# Side-chain replacements in a minibinder against molybdopterin adenylyltransferase

The target was bacterial molybdopterin adenylyltransferase.

Target sequence: MKYFVLTLSDKGFKGEREDISGKVIQELMNKINGKLVGYKILPDDEKLIENELNSLVKKDIDVILTTGGTGLTPRDVTPEATLKVIERRIYGMEIAMIVEALKHTPHGMLSRAIVGIANKTLIINLPGSPKAVKENLNVLLPAIPHAVEKIKGSNVECGK

Starting minibinder: MIDLSKLSLEEKVDYFYEKYKERHGEPTDEIKEKMKKFAKEEKDNEYFDDVSDAYNFLILKILR

Folding the sequences together gives this model.
């Protein structure tokens, strides 16, 4: 399963911050035999993010994991960019992340993360902090391989 | 923004070396060998637009 990590961070783009969340994503995705094929850091710019996502979904990539830009500040625009790219939304995965986040903090209800499908690619918005990334992504890990299989048009039955 | 396709193998390794040194100091011999191996193996990687993308991927995937 091929995945790409896209980090949205003004400070990360300027080289002012190490991307610890990107490392956490890699550790978790290794548990489901993910192969990291690419990585990019962009500033919190809606048009740049939209353009990059549109380019990536045309490549041989099963999963795009974004980190950052899902909060409430004016610079938090990852969900808006993602919504312009996806063709179908997976609200169940969004809900699973919110339910898990609420076990740790009531601030989990402030998440604006989007999960959706564009072309044959699963796109998952993750929060910016390494701790939140670990909590949110970990709850999705059991479902990601099957979701990727279904997106590619497999007829394997799920939910047994 | 430096187009990755316009750099020789040596130029890529020199970029990685200088960028690493700016942030982390002198790289060990092990890290230098990883830089060289990465530059050879990823010469045709379609997921990189420029050499800074390649460097960031190197740091994330290969270096601790």
């Amino acid at each position: 399963m091929k995945y790409f990590v896209l980090t949205l961070s003004d400070k990360g783009f300027k080289g002012e911050r190490e991307d610890i969340s990107g490392k956490v994503i890699q550790e978790l995705m290794n548990k489901i035999n993910g192969k990291l094929v690419g990585y990019k850091i962009l500033p919190d710019d809606e048009k740049l993010i939209e353009n990059e996502l549109n380019s990536l979904v045309k490549k041989d990539i099963d999963v795009i994991l974004t980190t950052g830009g899902t909060g409430l500040t004016p610079r938090d625009v990852t969900p808006e960019a993602t919504l312009k790219v996806i063709e179908r939304r997976i609200y169940g995965m969004e809900i699973a992340m919110i339910v898990e986040a609420l076990k740790h903090t009531p601030h989990g209800m402030l998440s604006r993360a989007i999960v959706g499908i564009a072309n044959k690619t699963l796109i998952i918005n993750l929060p910016g902090s390494p701790k939140a990334v670990k909590e949110n992504l970990n709850v999705l890990l059991p479902a990601i391989p099957h979701a990727v299989e279904k997106i590619k048009g497999s007829n394997v039955e799920c939910g047994k | 923004m430096i187009d990755l396709s316009k750099l020789s193998l040596e130029e890529k390794v020199d970029y990685f070396y200088e960028k690493y040194k700016e942030r982390h100091g002198e790289p060990t011999d092990e890290i230098k060998e990883k830089m060289k191996k990465f530059a050879k193996e990823e010469k045709d990687n379609e997921y990189f637009d420029d050499v800074s993308d390649a460097y960031n991927f190197l740091i994330l995937k290969i270096l601790r």

Every structure and outcome described here was predicted by a model, and none was measured in an experiment.

## Trial 1: K61→H

Binder K61, in helix 3, only grazed target Q26 and L36. With K61→H, the binder was predicted to rank below the incumbent, the best design so far, which here was the starting sequence. The variant could not be placed reliably on the target, a result that the lysine's faint contacts did not explain.

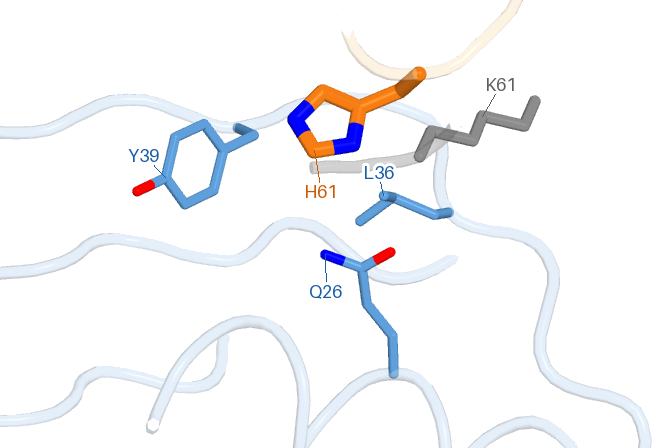
K61→H near target Q26, L36 and Y39, with the old side chain in gray, the new one in orange and target residues in blue. In every panel, a dashed line is a polar contact in that particular model; the discussion ignores those that don't recur across predictions.

## Trial 2: K61→L

The same lysine, brushing target Q26 and L36, became leucine. In predicted binding, the K61→L variant was impaired. No dependable bound arrangement emerged to show why leucine fared poorly in this sequence, and K61 stayed.

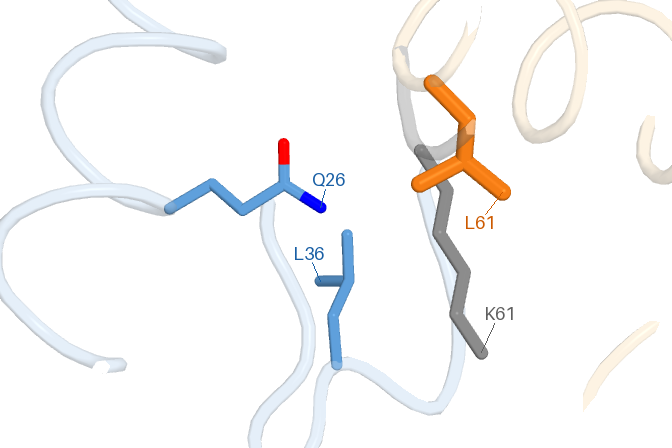
K61→L beside target Q26 and L36.

## Trial 3: L60→Q

Binder L60, in helix 3, rested against target G22, K23 and Y39, while its backbone hydrogen-bonded to target Q26. In terms of modelled binding, L60→Q was a step backward from the incumbent. The variant's position on the target was uncertain. A polar amide was probably a poor substitute for leucine against a glycine and an aromatic ring.

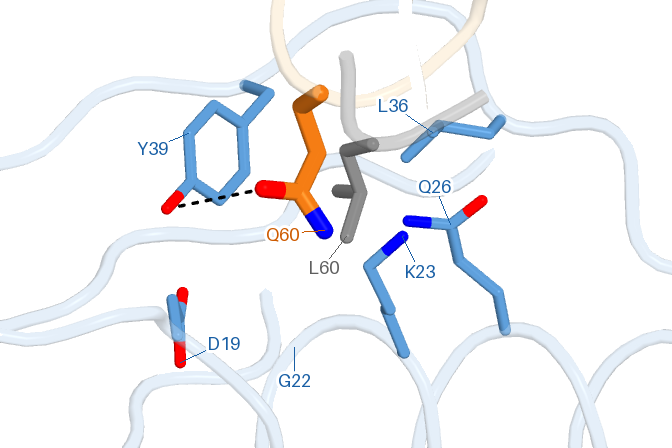
L60→Q among target G22, K23, Q26 and Y39.

## Trial 4: L60→K + L63→F

Binder L60 covered target G22, K23 and Y39, whereas L63, in the binder's tail, had no lasting partner. The expected effect of L60→K + L63→F on affinity was detrimental. The complex could not be modelled with confidence. Placing a positive charge near target K23 may have hurt, but the effects of the two replacements could not be separated.

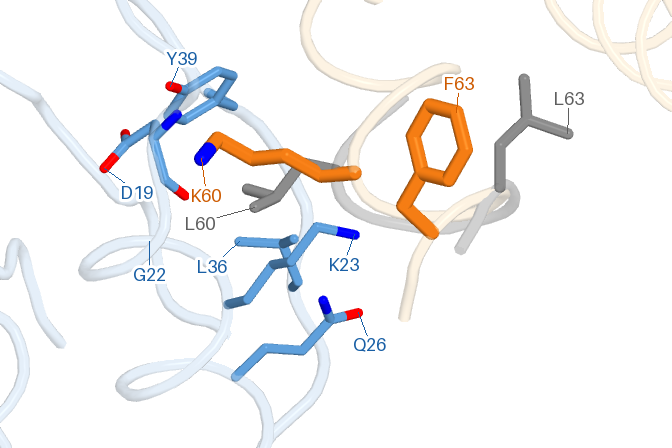
L60→K + L63→F laid onto the incumbent's pose, near target G22, K23, Q26 and Y39.

## Trial 5: Y47→F

Binder Y47, in a loop, lay against target V37, K59 and I61 and hydrogen-bonded to the backbone of target D60. With Y47→F, the binder was predicted to rank alongside the incumbent. Phenylalanine lost the hydrogen bond but kept the packing and also reached target F4, suggesting that the ring mattered more than the hydroxyl. Y47 was retained.

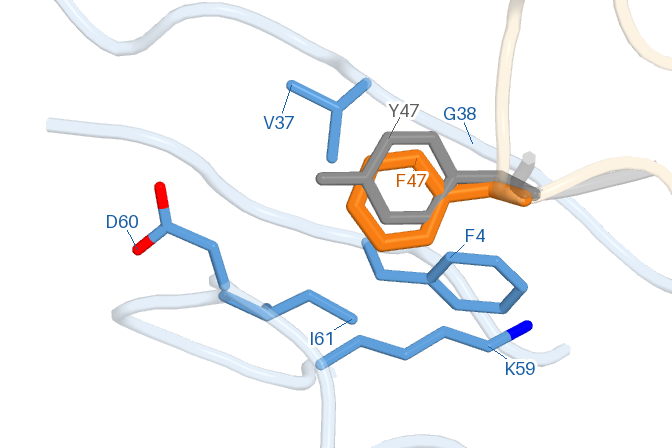
Y47→F with target F4, V37, K59, D60 and I61.

## Trial 6: L60→I

Binder L60, lying over target G22, K23 and Y39, was exchanged for its isomer. Binding-wise, the L60→I variant was computed to be essentially unchanged. Isoleucine met the same residues and preserved the backbone hydrogen bond to target Q26, so the site seemed to accept either branching of a nonpolar side chain. The incumbent kept its leucine.

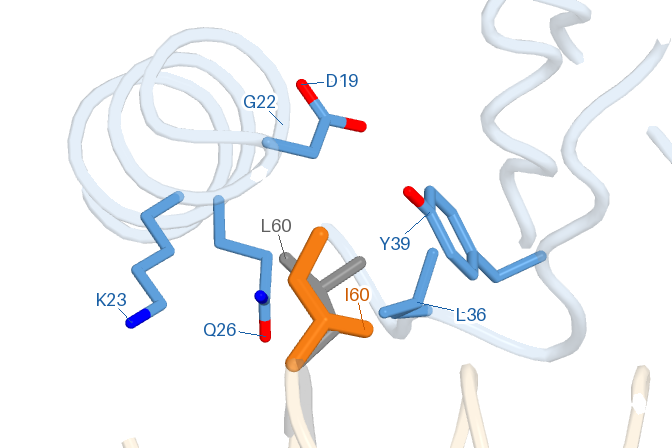
L60→I against target G22, K23, Q26 and Y39.

## Trial 7: Y47→R

Arginine replaced the binder ring that leaned on target V37, K59 and I61. For predicted binding, Y47→R was a setback relative to the incumbent. No convincing bound position was found. A flexible, positive side chain probably suited neither the nonpolar valine and isoleucine nor the like charge of target K59.

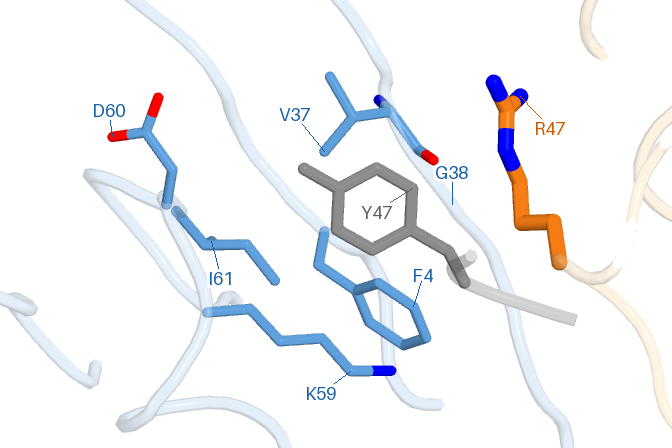
Y47→R near target V37, K59, D60 and I61.

## Trial 8: F57→R

Binder F57, in helix 3, stretched across target L36, V37, G38 and Y39. The modelled effect of F57→R on affinity was harmful. The variant's placement was too uncertain to read contacts from. Glycine leaves room for a flat ring to lie close to the backbone, and burying a charge there was probably costly.

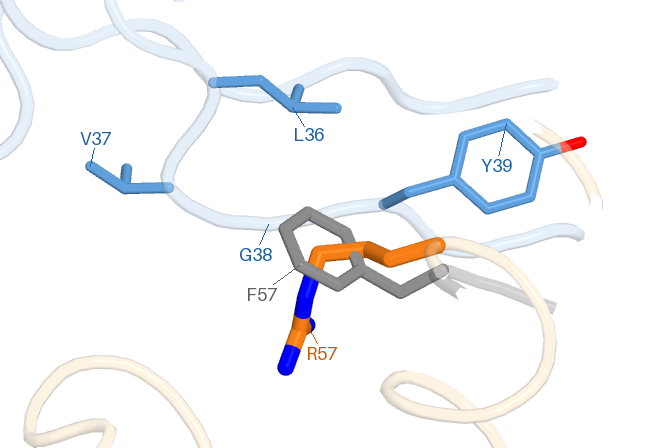
F57→R over target L36, V37, G38 and Y39.

## Trial 9: F57→Y + K61→H

Binder F57 covered the target stretch from L36 to Y39, and binder K61 skimmed target Q26 and L36. With F57→Y + K61→H, the design was expected to bind less well than the incumbent. It gave no reliable complex. Because K61→H had done the same alone, this trial said little about tyrosine at position 57.

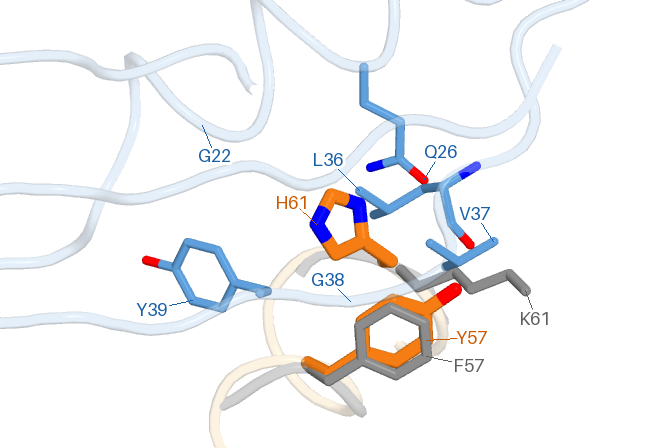
F57→Y + K61→H laid onto the incumbent's pose, with target Q26, L36, V37, G38 and Y39.

## Trial 10: N56→Y + K61→Y

In helix 3, binder N56 sat against target Y39, while binder K61 lightly met target Q26 and L36. Computed binding was impaired in the N56→Y + K61→Y variant. How it would sit on the target remained unclear. The added rings may have crowded this face of the helix, though neither could be blamed individually.

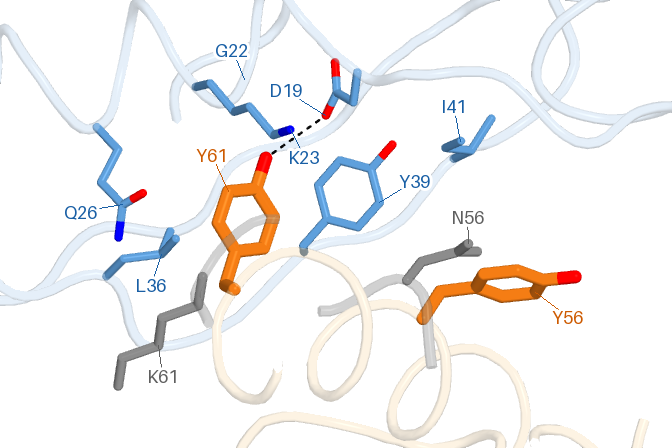
N56→Y + K61→Y near target Q26, L36, Y39 and I41.

## Trial 11: Y47→R + K61→N

Binder Y47 nestled against target V37, K59 and I61, and binder K61 just reached target Q26 and L36. In terms of expected binding, Y47→R + K61→N was a step down from the incumbent. No trustworthy binding geometry emerged. Y47→R had been unfavorable alone, and the asparagine did not rescue it.

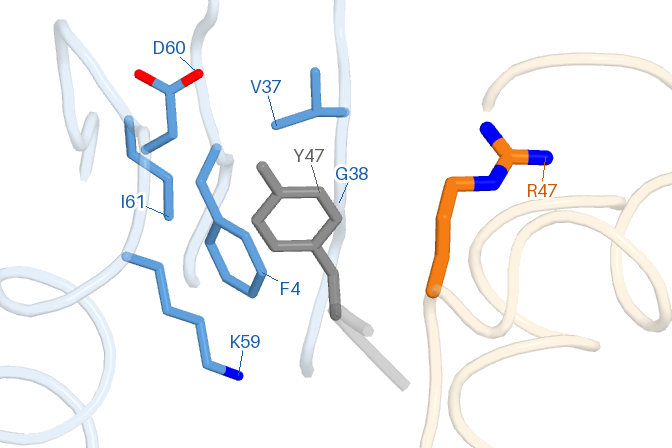
Y47→R in the variant laid onto the incumbent's pose, near target V37, K59, D60 and I61.

## Trial 12: F48→I

Binder F48, the loop neighbor of Y47, made no consistent contact with the target. The predicted effect of F48→I on affinity was beneficial. Isoleucine brushed target V37 and G38, too lightly to explain the gain with any certainty. The smaller, β-branched side chain may have helped the loop settle. This variant became the incumbent.

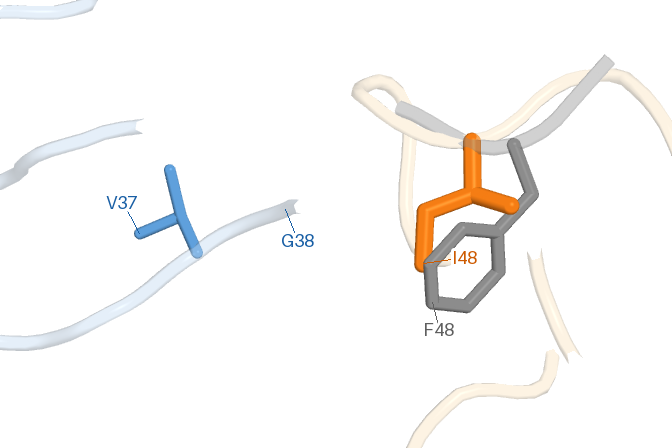
F48→I beside target V37 and G38.

## Trial 13: E42→N + K61→L

Binder E42, in helix 2, had no regular target partner, and binder K61 now grazed only target Q26. With E42→N + K61→L, the binder was predicted to rank above the incumbent. N42 likewise had no partner, L61 lightly touched target Q26 and L36, and binder L60 lost its packing against target K23.

These contacts did not account for the gain. K61→L had been unfavorable in trial 2, so the different result may have depended on I48, N42 or both. Both replacements were carried forward.

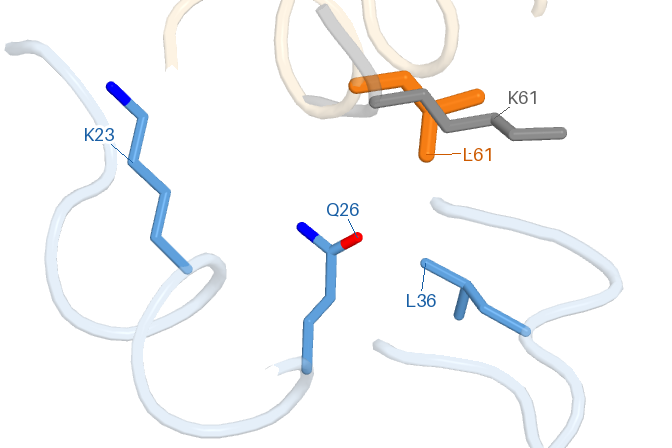
K61→L near target K23, Q26 and L36.

## Trial 14: K40→E

The binder's own K40, in helix 2, did not engage the target in any sustained way. In modelled binding, the K40→E variant was about unchanged. Glutamate found no partner either, so the charge reversal was probably too far from the interface to matter. It was not kept.

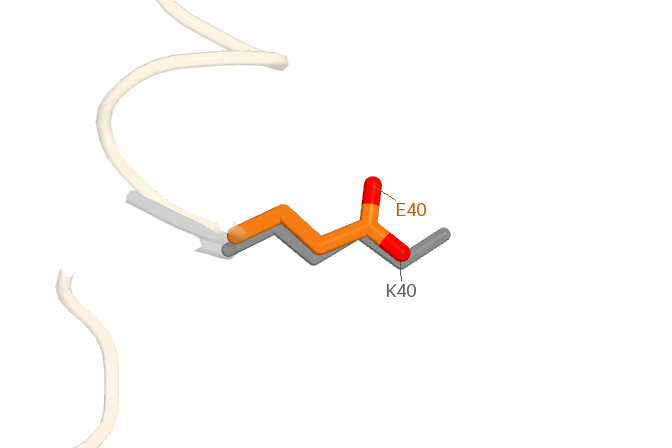
Binder K40→E, with no target residue close enough to be drawn.

## Trial 15: N56→M

In the incumbent, binder N56 fitted against target Y39 and I41. For computed binding, N56→M was a loss. Methionine kept the contact with Y39 but not I41, while binder L60 regained target K23. The site seemed to prefer compact, polar asparagine to a longer, greasier side chain.

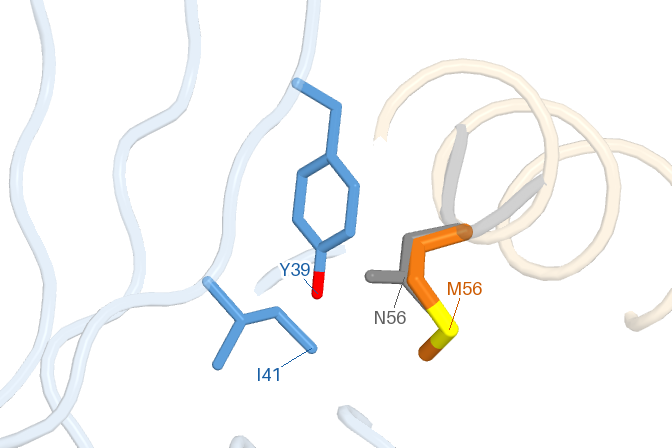
N56→M beside target Y39 and I41.

## Trial 16: N56→F

Binder N56, still against target Y39 and I41, became phenylalanine. The effect of N56→F on affinity was predicted to be detrimental. The ring touched both residues and binder L60 again reached target K23, so lost contacts were not the explanation. As with methionine, extra bulk or the missing amide may have been responsible. N56 stayed.

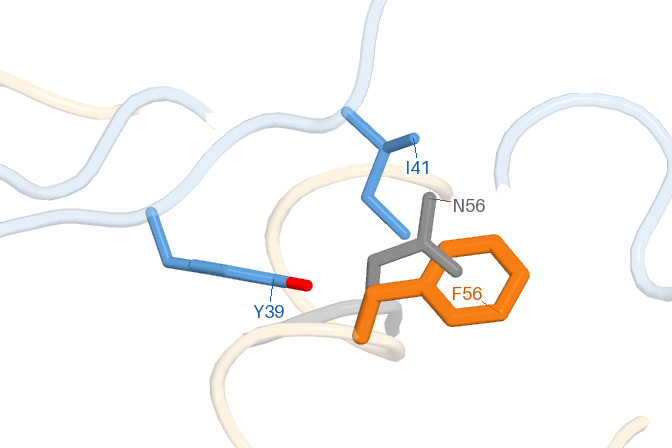
N56→F beside target Y39 and I41.

## Trial 17: K12→I

Binder K12, in helix 1, had no persistent contact with the target. With K12→I, the design was expected to bind better than the incumbent. Isoleucine also stayed off the interface, while binder Y47 lost a hydrogen bond to target K2 and binder L60 stopped resting on target Q26. The contacts offered no reason for the gain, although an effect on the binder's own fold was possible. The variant became the incumbent.

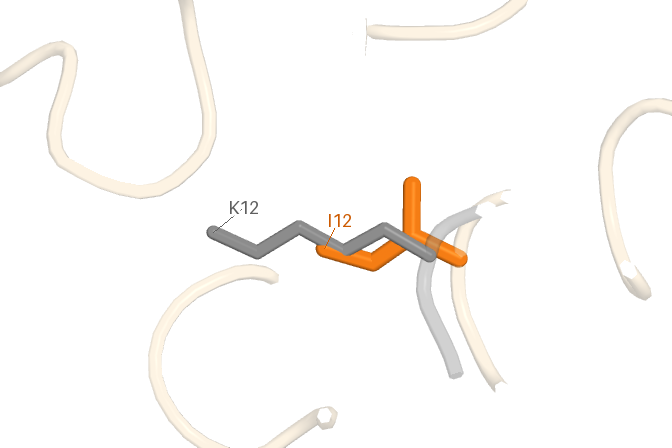
Binder K12→I, with no target residue near enough to appear.

## Trial 18: E46→K + D53→E

Binder E46, in a loop, hydrogen-bonded through its backbone to target K59. Binder D53, in helix 3, lay against target K40 and formed a salt bridge with it. Binding-wise, the E46→K + D53→E variant was predicted to be impaired.

E53 preserved the packing and salt bridge, but K46 only skimmed target K59. Binder Y47 gained a hydrogen bond to the backbone of target K59 and lost its packing against target D60. Repulsion between the lysines was a plausible cause, though the longer acid could also have contributed. Neither replacement was kept.

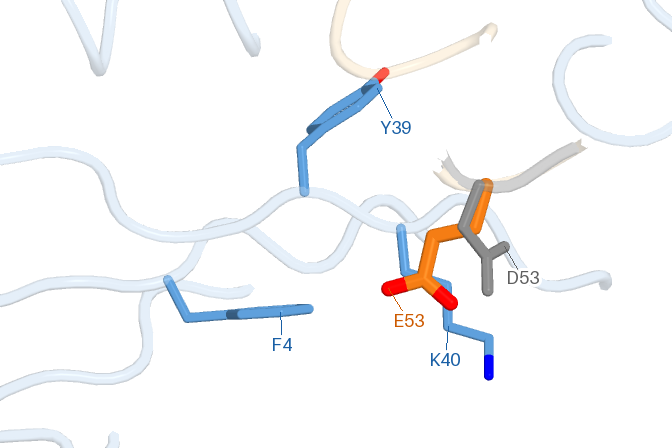
D53→E near target F4, Y39 and K40.

## Trial 19: F57→T

Binder F57 still spanned target L36, V37, G38 and Y39. In terms of predicted binding, F57→T was a large step backward from the incumbent. Threonine touched only Y39, hydrogen-bonding to its backbone. Binder L61 settled against target L36, and binder N56 lost target I41. The new hydrogen bond apparently could not make up for the broad surface the ring had covered.

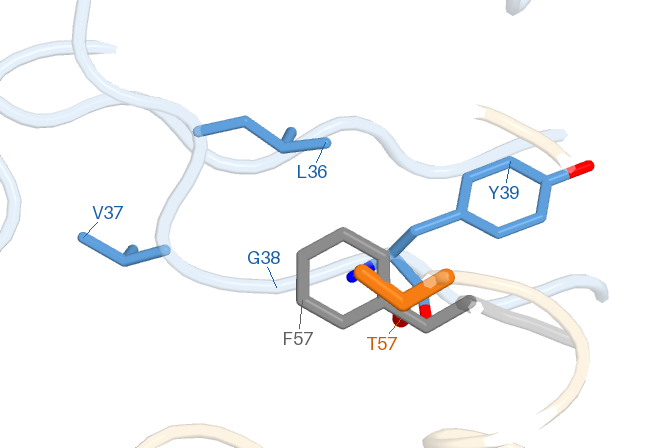
F57→T over target L36, V37, G38 and Y39.

## The resulting design

The best design carried K12→I + E42→N + F48→I + K61→L. It was predicted to bind far better than the start, and its interface was modelled with confidence.

Final sequence: MIDLSKLSLEEIVDYFYEKYKERHGEPTDEIKEKMKKFAKENKDNEYIDDVSDAYNFLILLILR

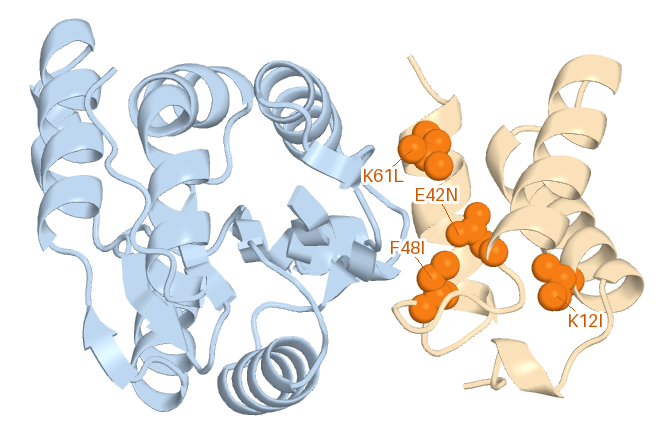
The whole final complex, with the target in pale blue, the binder in pale orange and the side chains that differ from the start as orange spheres.

## What this target wanted from a binder

The predictions favored aromatic and aliphatic anchors. Binder F57 covered target L36 through Y39, tyrosine or phenylalanine at binder position 47 lay on target V37, K59 and I61, and leucine or isoleucine at position 60 met target G22, K23 and Y39. At position 56, beside target Y39 and I41, asparagine was preferred to the bulkier residues tried.

Polar contacts surrounded these anchors in the final model. Binder D49 formed salt bridges with target K40 and K59, despite lying near target E52, and binder D53 also paired with target K40, suggesting that acids suited this region. Hydrogen bonds involving backbone atoms linked binder N45 to target V37, binder E46 to target K59, and binder L63 and R64 to target K23, with L63 also resting on target E18.

The predictions disfavored arginine at binder position 47 or 57, glutamine at 60 and, especially, shrinking F57 to threonine. They favored leaving the anchors intact and adjusting positions with little or no target contact: isoleucine at 12 and 48, and N42 together with L61.